# Pairing a minibinder with a strand edge of aq_2172

An exposed strand edge offers a row of backbone hydrogen bonds, but water can satisfy those too. A binder has to pair with the strand while fitting its side chains to the greasy and charged groups on either side. That is the problem posed by this site on aq_2172, an uncharacterized protein from Aquifex aeolicus, where a long strand lies next to a helix.

The target sequence, possibly one domain of the protein: SENYVRSLEKLKEEITVRSELKGVEIQLYGEKGLEWRIQGKTLTYADNQVVINEPVIRTQDYTITSEKLYMNKKTRKGRLEGNVEIRGPNLYLRTTNAYIDLVKNISWGYNELILRKDTNVIKGRGFKIFFKPFKVQINEVESIHTTS

The starting 77-residue minibinder: MIIVKPKRLVVELKYGDKIAIFEVPMDITMSEFKETLRKELERVTDSPLEQELMGEIVLEAVRDVFKQFPSPSFKPE

A model of the two together, with the target as the first chain:
Amino acid sequence: SENYVRSLEKLKEEITVRSELKGVEIQLYGEKGLEWRIQGKTLTYADNQVVINEPVIRTQDYTITSEKLYMNKKTRKGRLEGNVEIRGPNLYLRTTNAYIDLVKNISWGYNELILRKDTNVIKGRGFKIFFKPFKVQINEVESIHTTS
Amino acid sequence: MIIVKPKRLVVELKYGDKIAIFEVPMDITMSEFKETLRKELERVTDSPLEQELMGEIVLEAVRDVFKQFPSPSFKPE
Repeated sequence: SENYVRSLEKLKEEITVRSELKGVEIQLYGEKGLEWRIQGKTLTYADNQVVINEPVIRTQDYTITSEKLYMNKKTRKGRLEGNVEIRGPNLYLRTTNAYIDLVKNISWGYNELILRKDTNVIKGRGFKIFFKPFKVQINEVESIHTTS
Repeated sequence: MIIVKPKRLVVELKYGDKIAIFEVPMDITMSEFKETLRKELERVTDSPLEQELMGEIVLEAVRDVFKQFPSPSFKPE
């Protein structure tokens, strides 16, 4: 009777379904082949936005990790949050959040950072990294310490 | 070009204080998924009507996932 119809409509309104993908690899190709590889523990997707947990983002010589990556699938621009680390040949950068553009092959940020390059340990605020060809810029240098 | 290769799919179903969370490989067939879903719904509710409705809603949501991340084993008909 009418109780079945009311119950069905109420049930439909109260049901929530969510999905999450696990063990994700994303391959980004450009004109010369594979340019970036992203591995993540989990991925959720909505409206061209992907949220990747525990991302590991790789190009030939550099690895970028964080706790989360929010990326627009269409533009390949993203935001890295939580314990952001960028590693490469004689290079280590750590900061709290950063931005990345996987089309232009750049990363940048506005927060405090620690950069280890060769024998120098640099503390600063704000950075920009170009990956092709490699270049690192620090906006405001706060200290430089040389290790032995 | 972008290629996305997930290994597993986690589905969470909530209805009031009832929750089912289950995980399947991305190469699962539709037949295998429907059987897994049937077993999970029996744990959530004793009502065959609720099981049928929840099943339809979950299956529709999962078909949308496989449209976004296709698998040769899971083909909607």

All structures and binding effects here are computed, and none is measured. Each step makes substitutions in the template, meaning the best binder so far.

## Along the paired strands

The first step puts glutamate in place of Pro6, asparagine in place of Val10, arginine in place of Tyr15 and isoleucine in place of Met54. Pro6 rests on target Leu21, Val10 on target Lys22, Tyr15 on target Leu11, Glu14 and Ile15, and Met54 on that same Ile15. This binder is predicted to fall far short of the template.

Arg15 forms a salt bridge with target Glu14 but leaves Leu11, while the other new residues keep their partners. Adding polar groups beside nonpolar surface may be the cost, though no single substitution can be blamed.

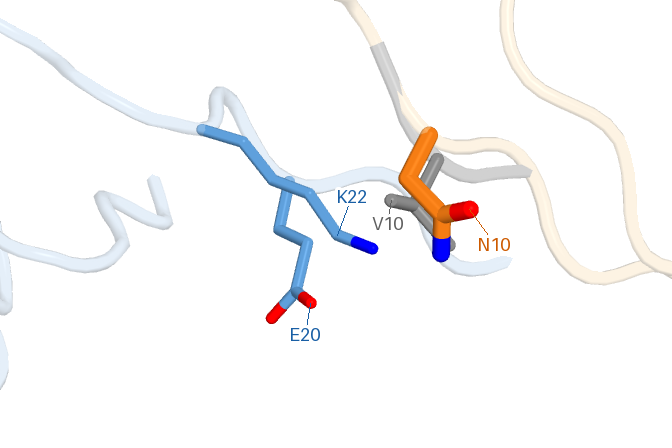
Asparagine (orange) in place of Val10 (gray), with target Glu20 and Lys22 in blue. These views use one predicted model apiece and draw its polar contacts as dashes; the text counts only contacts that most of the models share.

Consider glutamine in place of Glu12, which pairs with the backbone of target Arg18, and glutamate in place of Phe69, which lies against target Leu21 and Tyr45. Predicted binding hardly changes, and the template stays. Gln12 keeps the backbone bond, while Glu69 finds no lasting partner. New contacts from binder Tyr15 and Glu50 to target Arg6 may compensate.

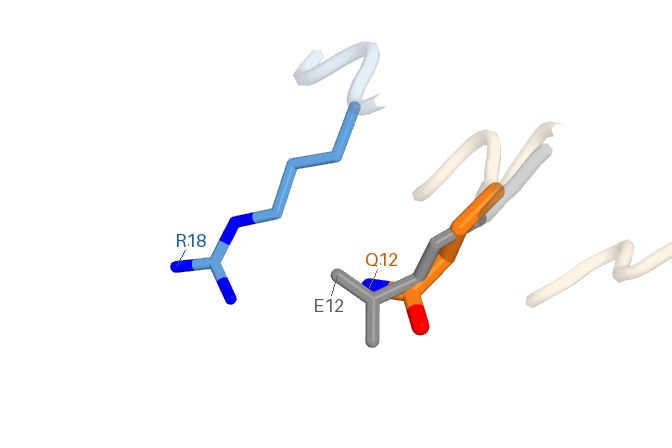
Glutamine in place of Glu12, beside target Arg18.

Next come alanine in place of Pro6, on target Leu21, and glutamate in place of Lys7, which pairs with target Lys22 and Gly23. Modelled binding is preserved, and neither is carried forward. Both new residues keep the old contacts. Position 7 bonds through its backbone, which probably explains why it tolerates a reversed charge.

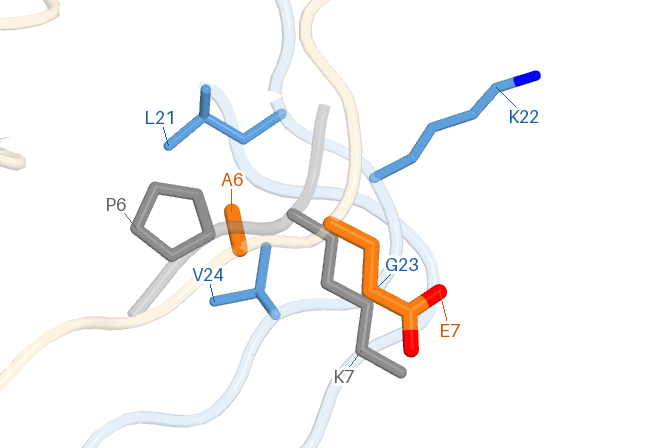
Alanine and glutamate in place of Pro6 and Lys7, with target Leu21 through Val24.

## Around target Leu28 and Lys22

Here the binder carries serine in place of Ile2, which touches target Leu28 and Lys73, and leucine in place of Glu23, which forms a salt bridge with target Lys22. It is predicted to bind far less well than the template. No reliable pose emerges, so new contacts cannot be read. Serine offers little nonpolar surface and leucine cannot pair with a charge, so either could be responsible.

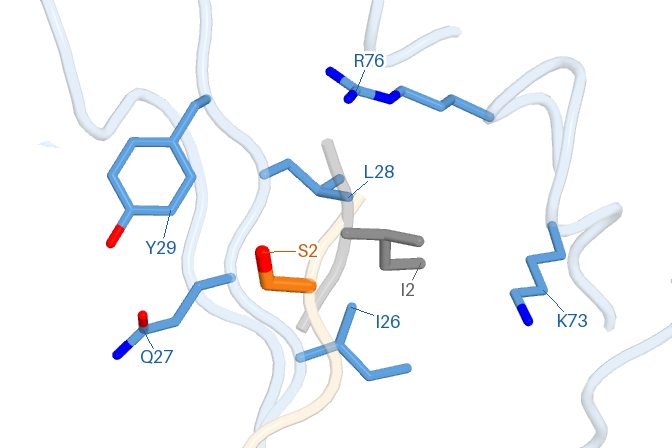
Serine in place of Ile2, with target Ile26, Leu28 and Lys73.

Take tyrosine in place of Arg8, leucine in place of Tyr15, aspartate in place of Glu23 and lysine in place of Arg38. Arg8 and Glu23 engage target Lys22, by backbone and by charge respectively. Tyr15 covers target Leu11, Glu14 and Ile15, and Arg38 has no regular partner. The set hurts predicted binding badly.

Tyr8 and Leu15 keep their predecessors' contacts and Lys38 stays uninvolved, but Asp23 loses target Lys22. Aspartate is one carbon shorter than glutamate, so insufficient reach is a plausible cause.

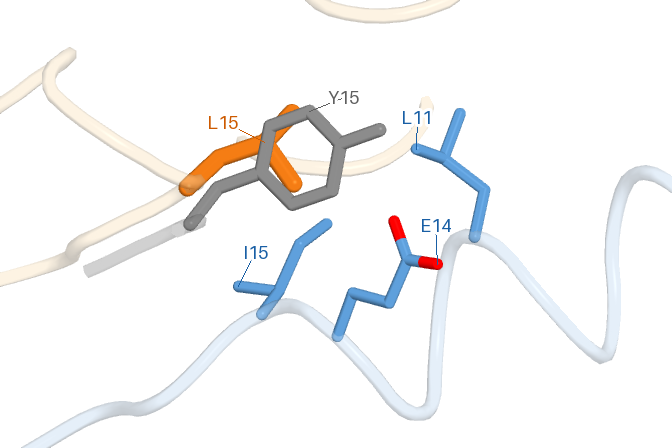
Leucine in place of Tyr15, with target Leu11, Glu14 and Ile15.

The next variant has methionine in place of Ile2, against target Leu28 and Lys73, and alanine in place of Leu13, which only grazes target Ile15, Thr16 and Val17. Computed binding is enhanced, and this becomes the template.

Met2 keeps both partners and adds target Ile26, as might suit a longer, flexible chain. Ala13 remains marginal, but binder Glu12 gains a salt bridge with target Arg18, and binder Ile57 reaches target Val17. Either substitution could account for the gain.

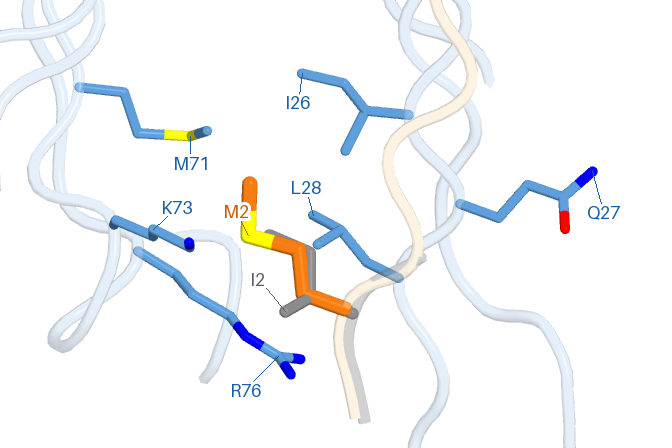
Methionine in place of Ile2, with target Ile26, Leu28, Met71 and Lys73.

## The binder's second helix and the strand beside it

This step puts valine in place of Leu53, which meets target Leu8, Leu11 and Lys12, and asparagine in place of Gln68, which leans on target Tyr45. The binder slightly outperforms the template in the prediction, and both substitutions are kept.

Val53 adds target Ile15, Asn68 adds a hydrogen bond to target Lys73, and binder Asp64 and Val65 now bond to target Tyr45. Shorter side chains may let the helix settle more snugly.

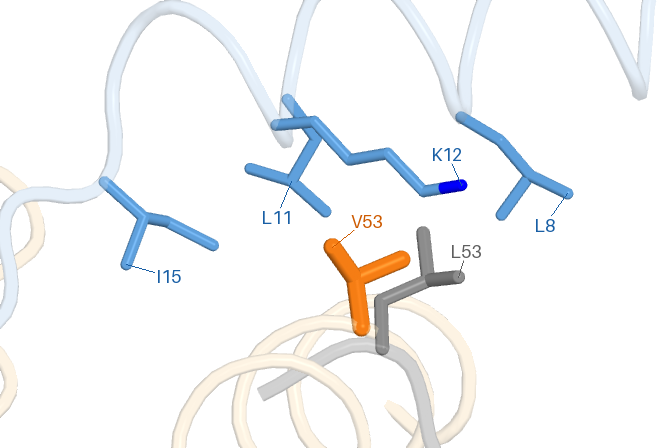
Valine in place of Leu53, among target Leu8, Leu11, Lys12 and Ile15.

Now consider arginine in place of Glu12, the salt bridge partner of target Arg18, and serine in place of Ile57, which touches target Lys12, Ile15 and Val17. The pair hurts predicted binding. Arg12 keeps the backbone bond but loses the bridge, and Ser57 only brushes its neighbours. Repulsion between the two arginines is a likely cost, with lost packing another possibility.

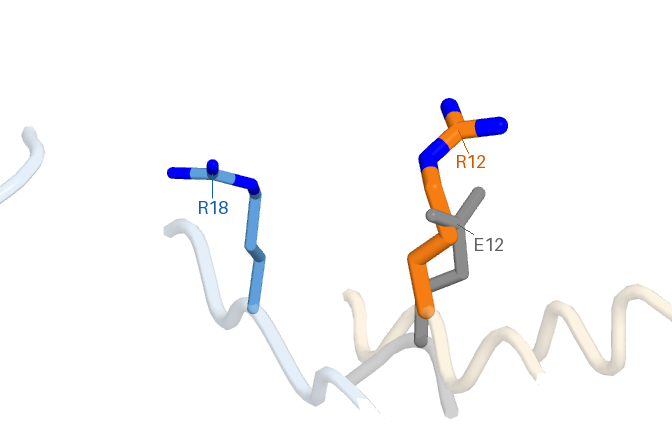
Arginine in place of Glu12, beside target Arg18.

Another variant has alanine in place of both Pro6 and Val53, threonine in place of Lys14 and serine in place of Ile57. Pro6 touches target Leu21, Lys14 pairs with target Thr16, and Val53 and Ile57 together cover target Leu8, Leu11, Lys12, Ile15 and Val17. Modelled binding is preserved, and the template stays.

The strand contacts survive, while Ala53 holds only target Leu11 and Ser57 again makes little contact. Since serine is tolerated here, Arg12 looks the likelier cause of the previous loss.

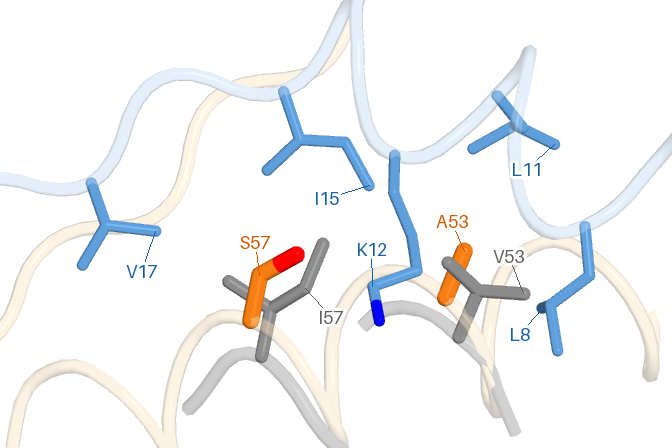
Alanine and serine in place of Val53 and Ile57, with target Leu8, Leu11, Lys12, Ile15 and Val17.

Here alanine in place of Pro6, on target Leu21, comes with leucine in place of Val65, which touches target Tyr45 and makes a backbone hydrogen bond to it. This binder is predicted to underperform the template slightly.

Ala6 keeps its contact, while Leu65 trades target Tyr45 for Leu21. Ala6 has been tolerated twice, which points to leucine's extra bulk. Binder Asp64 also loses its bond to Tyr45, but that happens in the previous step without evident cost.

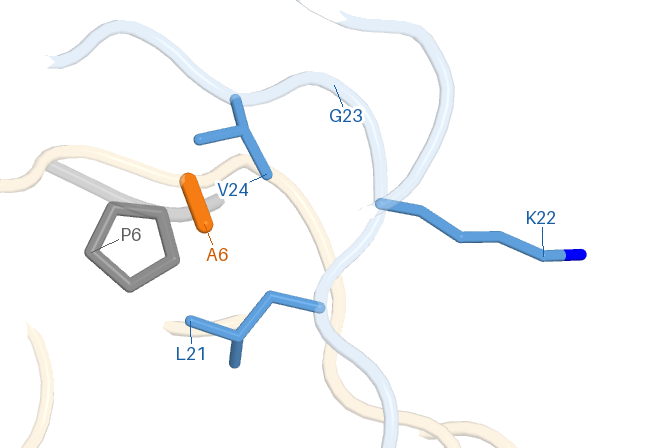
Alanine in place of Pro6, with target Leu21 through Val24.

## The ends and middle of the binder's first strand

Take glutamine in place of both Met2 and Lys14, threonine in place of Tyr15 and tyrosine in place of Val53. Met2 lies on target Ile26, Leu28 and Lys73, and Lys14 pairs with target Thr16. Tyr15 and Val53 share target Leu11 and Ile15, with Tyr15 also bonding to target Glu14. Together the substitutions sharply weaken predicted binding.

Gln14 keeps its backbone bond, but Gln2 loses target Lys73, Thr15 retains only target Ile15, and Tyr53 loses that residue. The bridge from binder Glu23 to target Lys22 also disappears. Thinner packing at both ends of the strand may contribute.

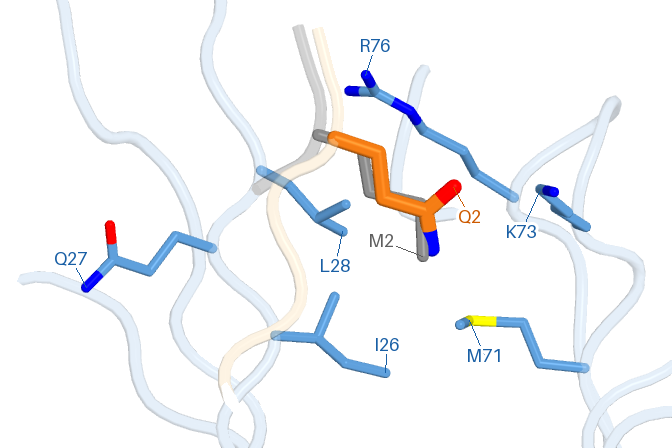
Glutamine in place of Met2, with target Ile26, Leu28, Met71 and Lys73.

Next come alanine in place of Pro6, leucine in place of both Val11 and Tyr15, and lysine in place of Glu52. Pro6 and Tyr15 have the partners already described, Val11 skims target Val17 through Ser19, and Glu52 bonds to target Tyr4. Computed binding is preserved, and none is adopted.

Ala6 adds target Val24, Leu11 reaches target Ser19, and Lys52 loses the hydrogen bond. Leu15 still covers target Leu11, Glu14 and Ile15, suggesting that nonpolar bulk matters more there than tyrosine's hydroxyl.

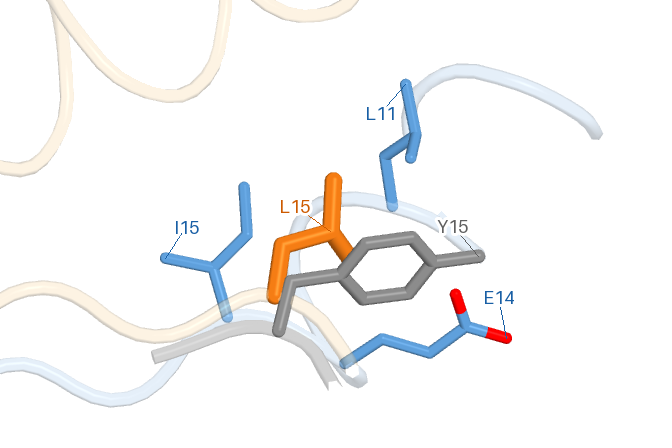
Leucine in place of Tyr15, beside target Leu11, Glu14 and Ile15.

This binder carries leucine in place of both Val11 and Pro72, alanine in place of Val53 and isoleucine in place of Val58. Of the old residues, only Val53 has firm contacts, with target Leu8, Leu11, Lys12 and Ile15. The variant is predicted to outperform the template and replaces it.

Leu11 meets target Ser19, and Leu72 settles on target Leu21 as binder Met26 leaves it. Ala53 touches only target Leu11, and Ile58 has no lasting partner. The new leucine contacts may help, but no substitution is tested alone.

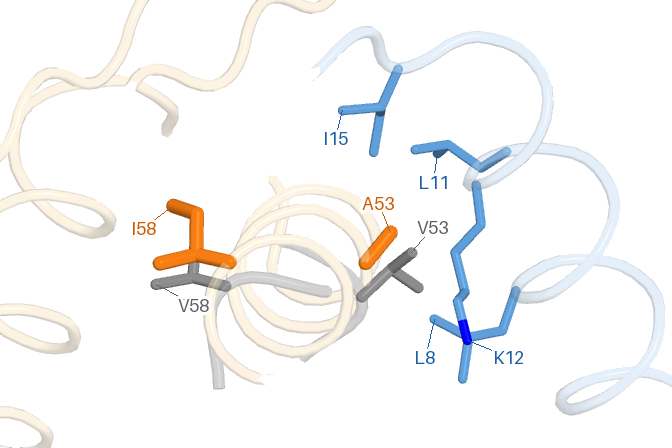
Alanine and isoleucine in place of Val53 and Val58, with target Leu8, Leu11, Lys12 and Ile15.

Consider phenylalanine in place of Met1, tyrosine in place of Glu12, isoleucine in place of Glu52 and glutamine in place of Glu56. Met1 engages target Tyr29 and Arg76, Glu52 meets target Tyr4 and Leu8, and Glu12 and Glu56 bridge to target Arg18 and Lys12 respectively. Predicted binding barely moves, and the template stays.

Phe1 keeps the same contacts, and Ile52 holds only target Leu8. Tyr12 lies against target Arg18 and Gln56 hydrogen-bonds to target Lys12, which may offset the lost salt bridges.

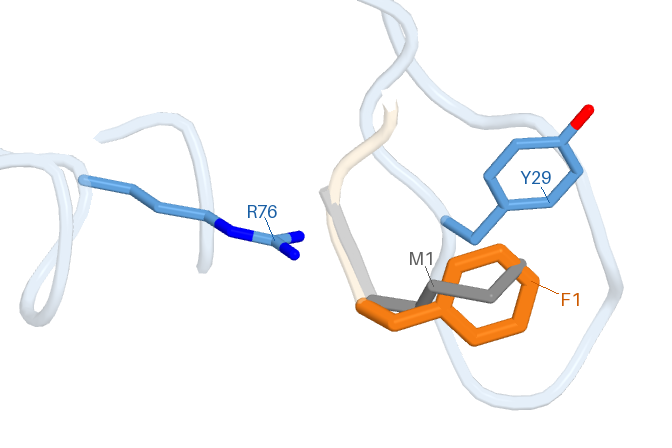
Phenylalanine in place of Met1, with target Tyr29 and Arg76.

## The whole interface

The best design carries Met2, Leu11, Ala13, Ala53, Ile58, Asn68 and Leu72. Its interface is modelled with confidence, and it is predicted to bind far better than the start.

Its sequence: MMIVKPKRLVLEAKYGDKIAIFEVPMDITMSEFKETLRKELERVTDSPLEQEAMGEIILEAVRDVFKNFPSLSFKPE

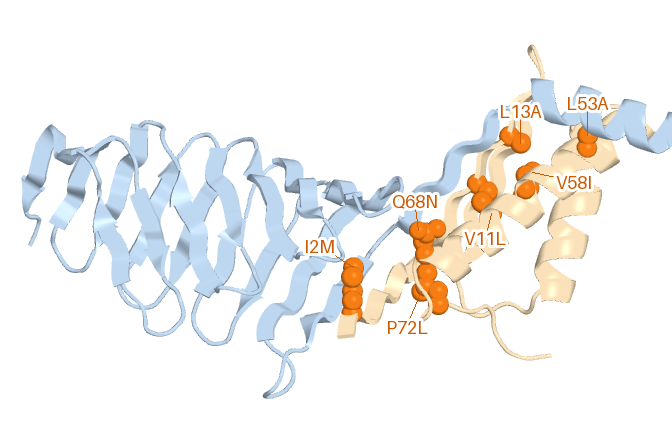
The final complex, with the target pale blue, the binder pale orange and side chains that differ from the start as orange spheres.

The predictions favor a binder whose first strand pairs with the target from Thr16 to Tyr29, with sizeable nonpolar side chains at both ends: methionine at position 2, and tyrosine or leucine at 15. They also appear to favor glutamate at 23, long enough to reach target Lys22. On the binder's second helix, small residues suffice at 53, while Val65 and Asn68 suit target Tyr45. Leucines at binder positions 11 and 72 add cover over target Ser19 and Leu21.

Because the substitutions come in groups, the cautions are inferences. The predictions argue against polar residues at binder position 2, arginine or threonine at 15, a shorter or uncharged residue at 23, extra bulk at 65, and a positive charge at 12 facing target Arg18.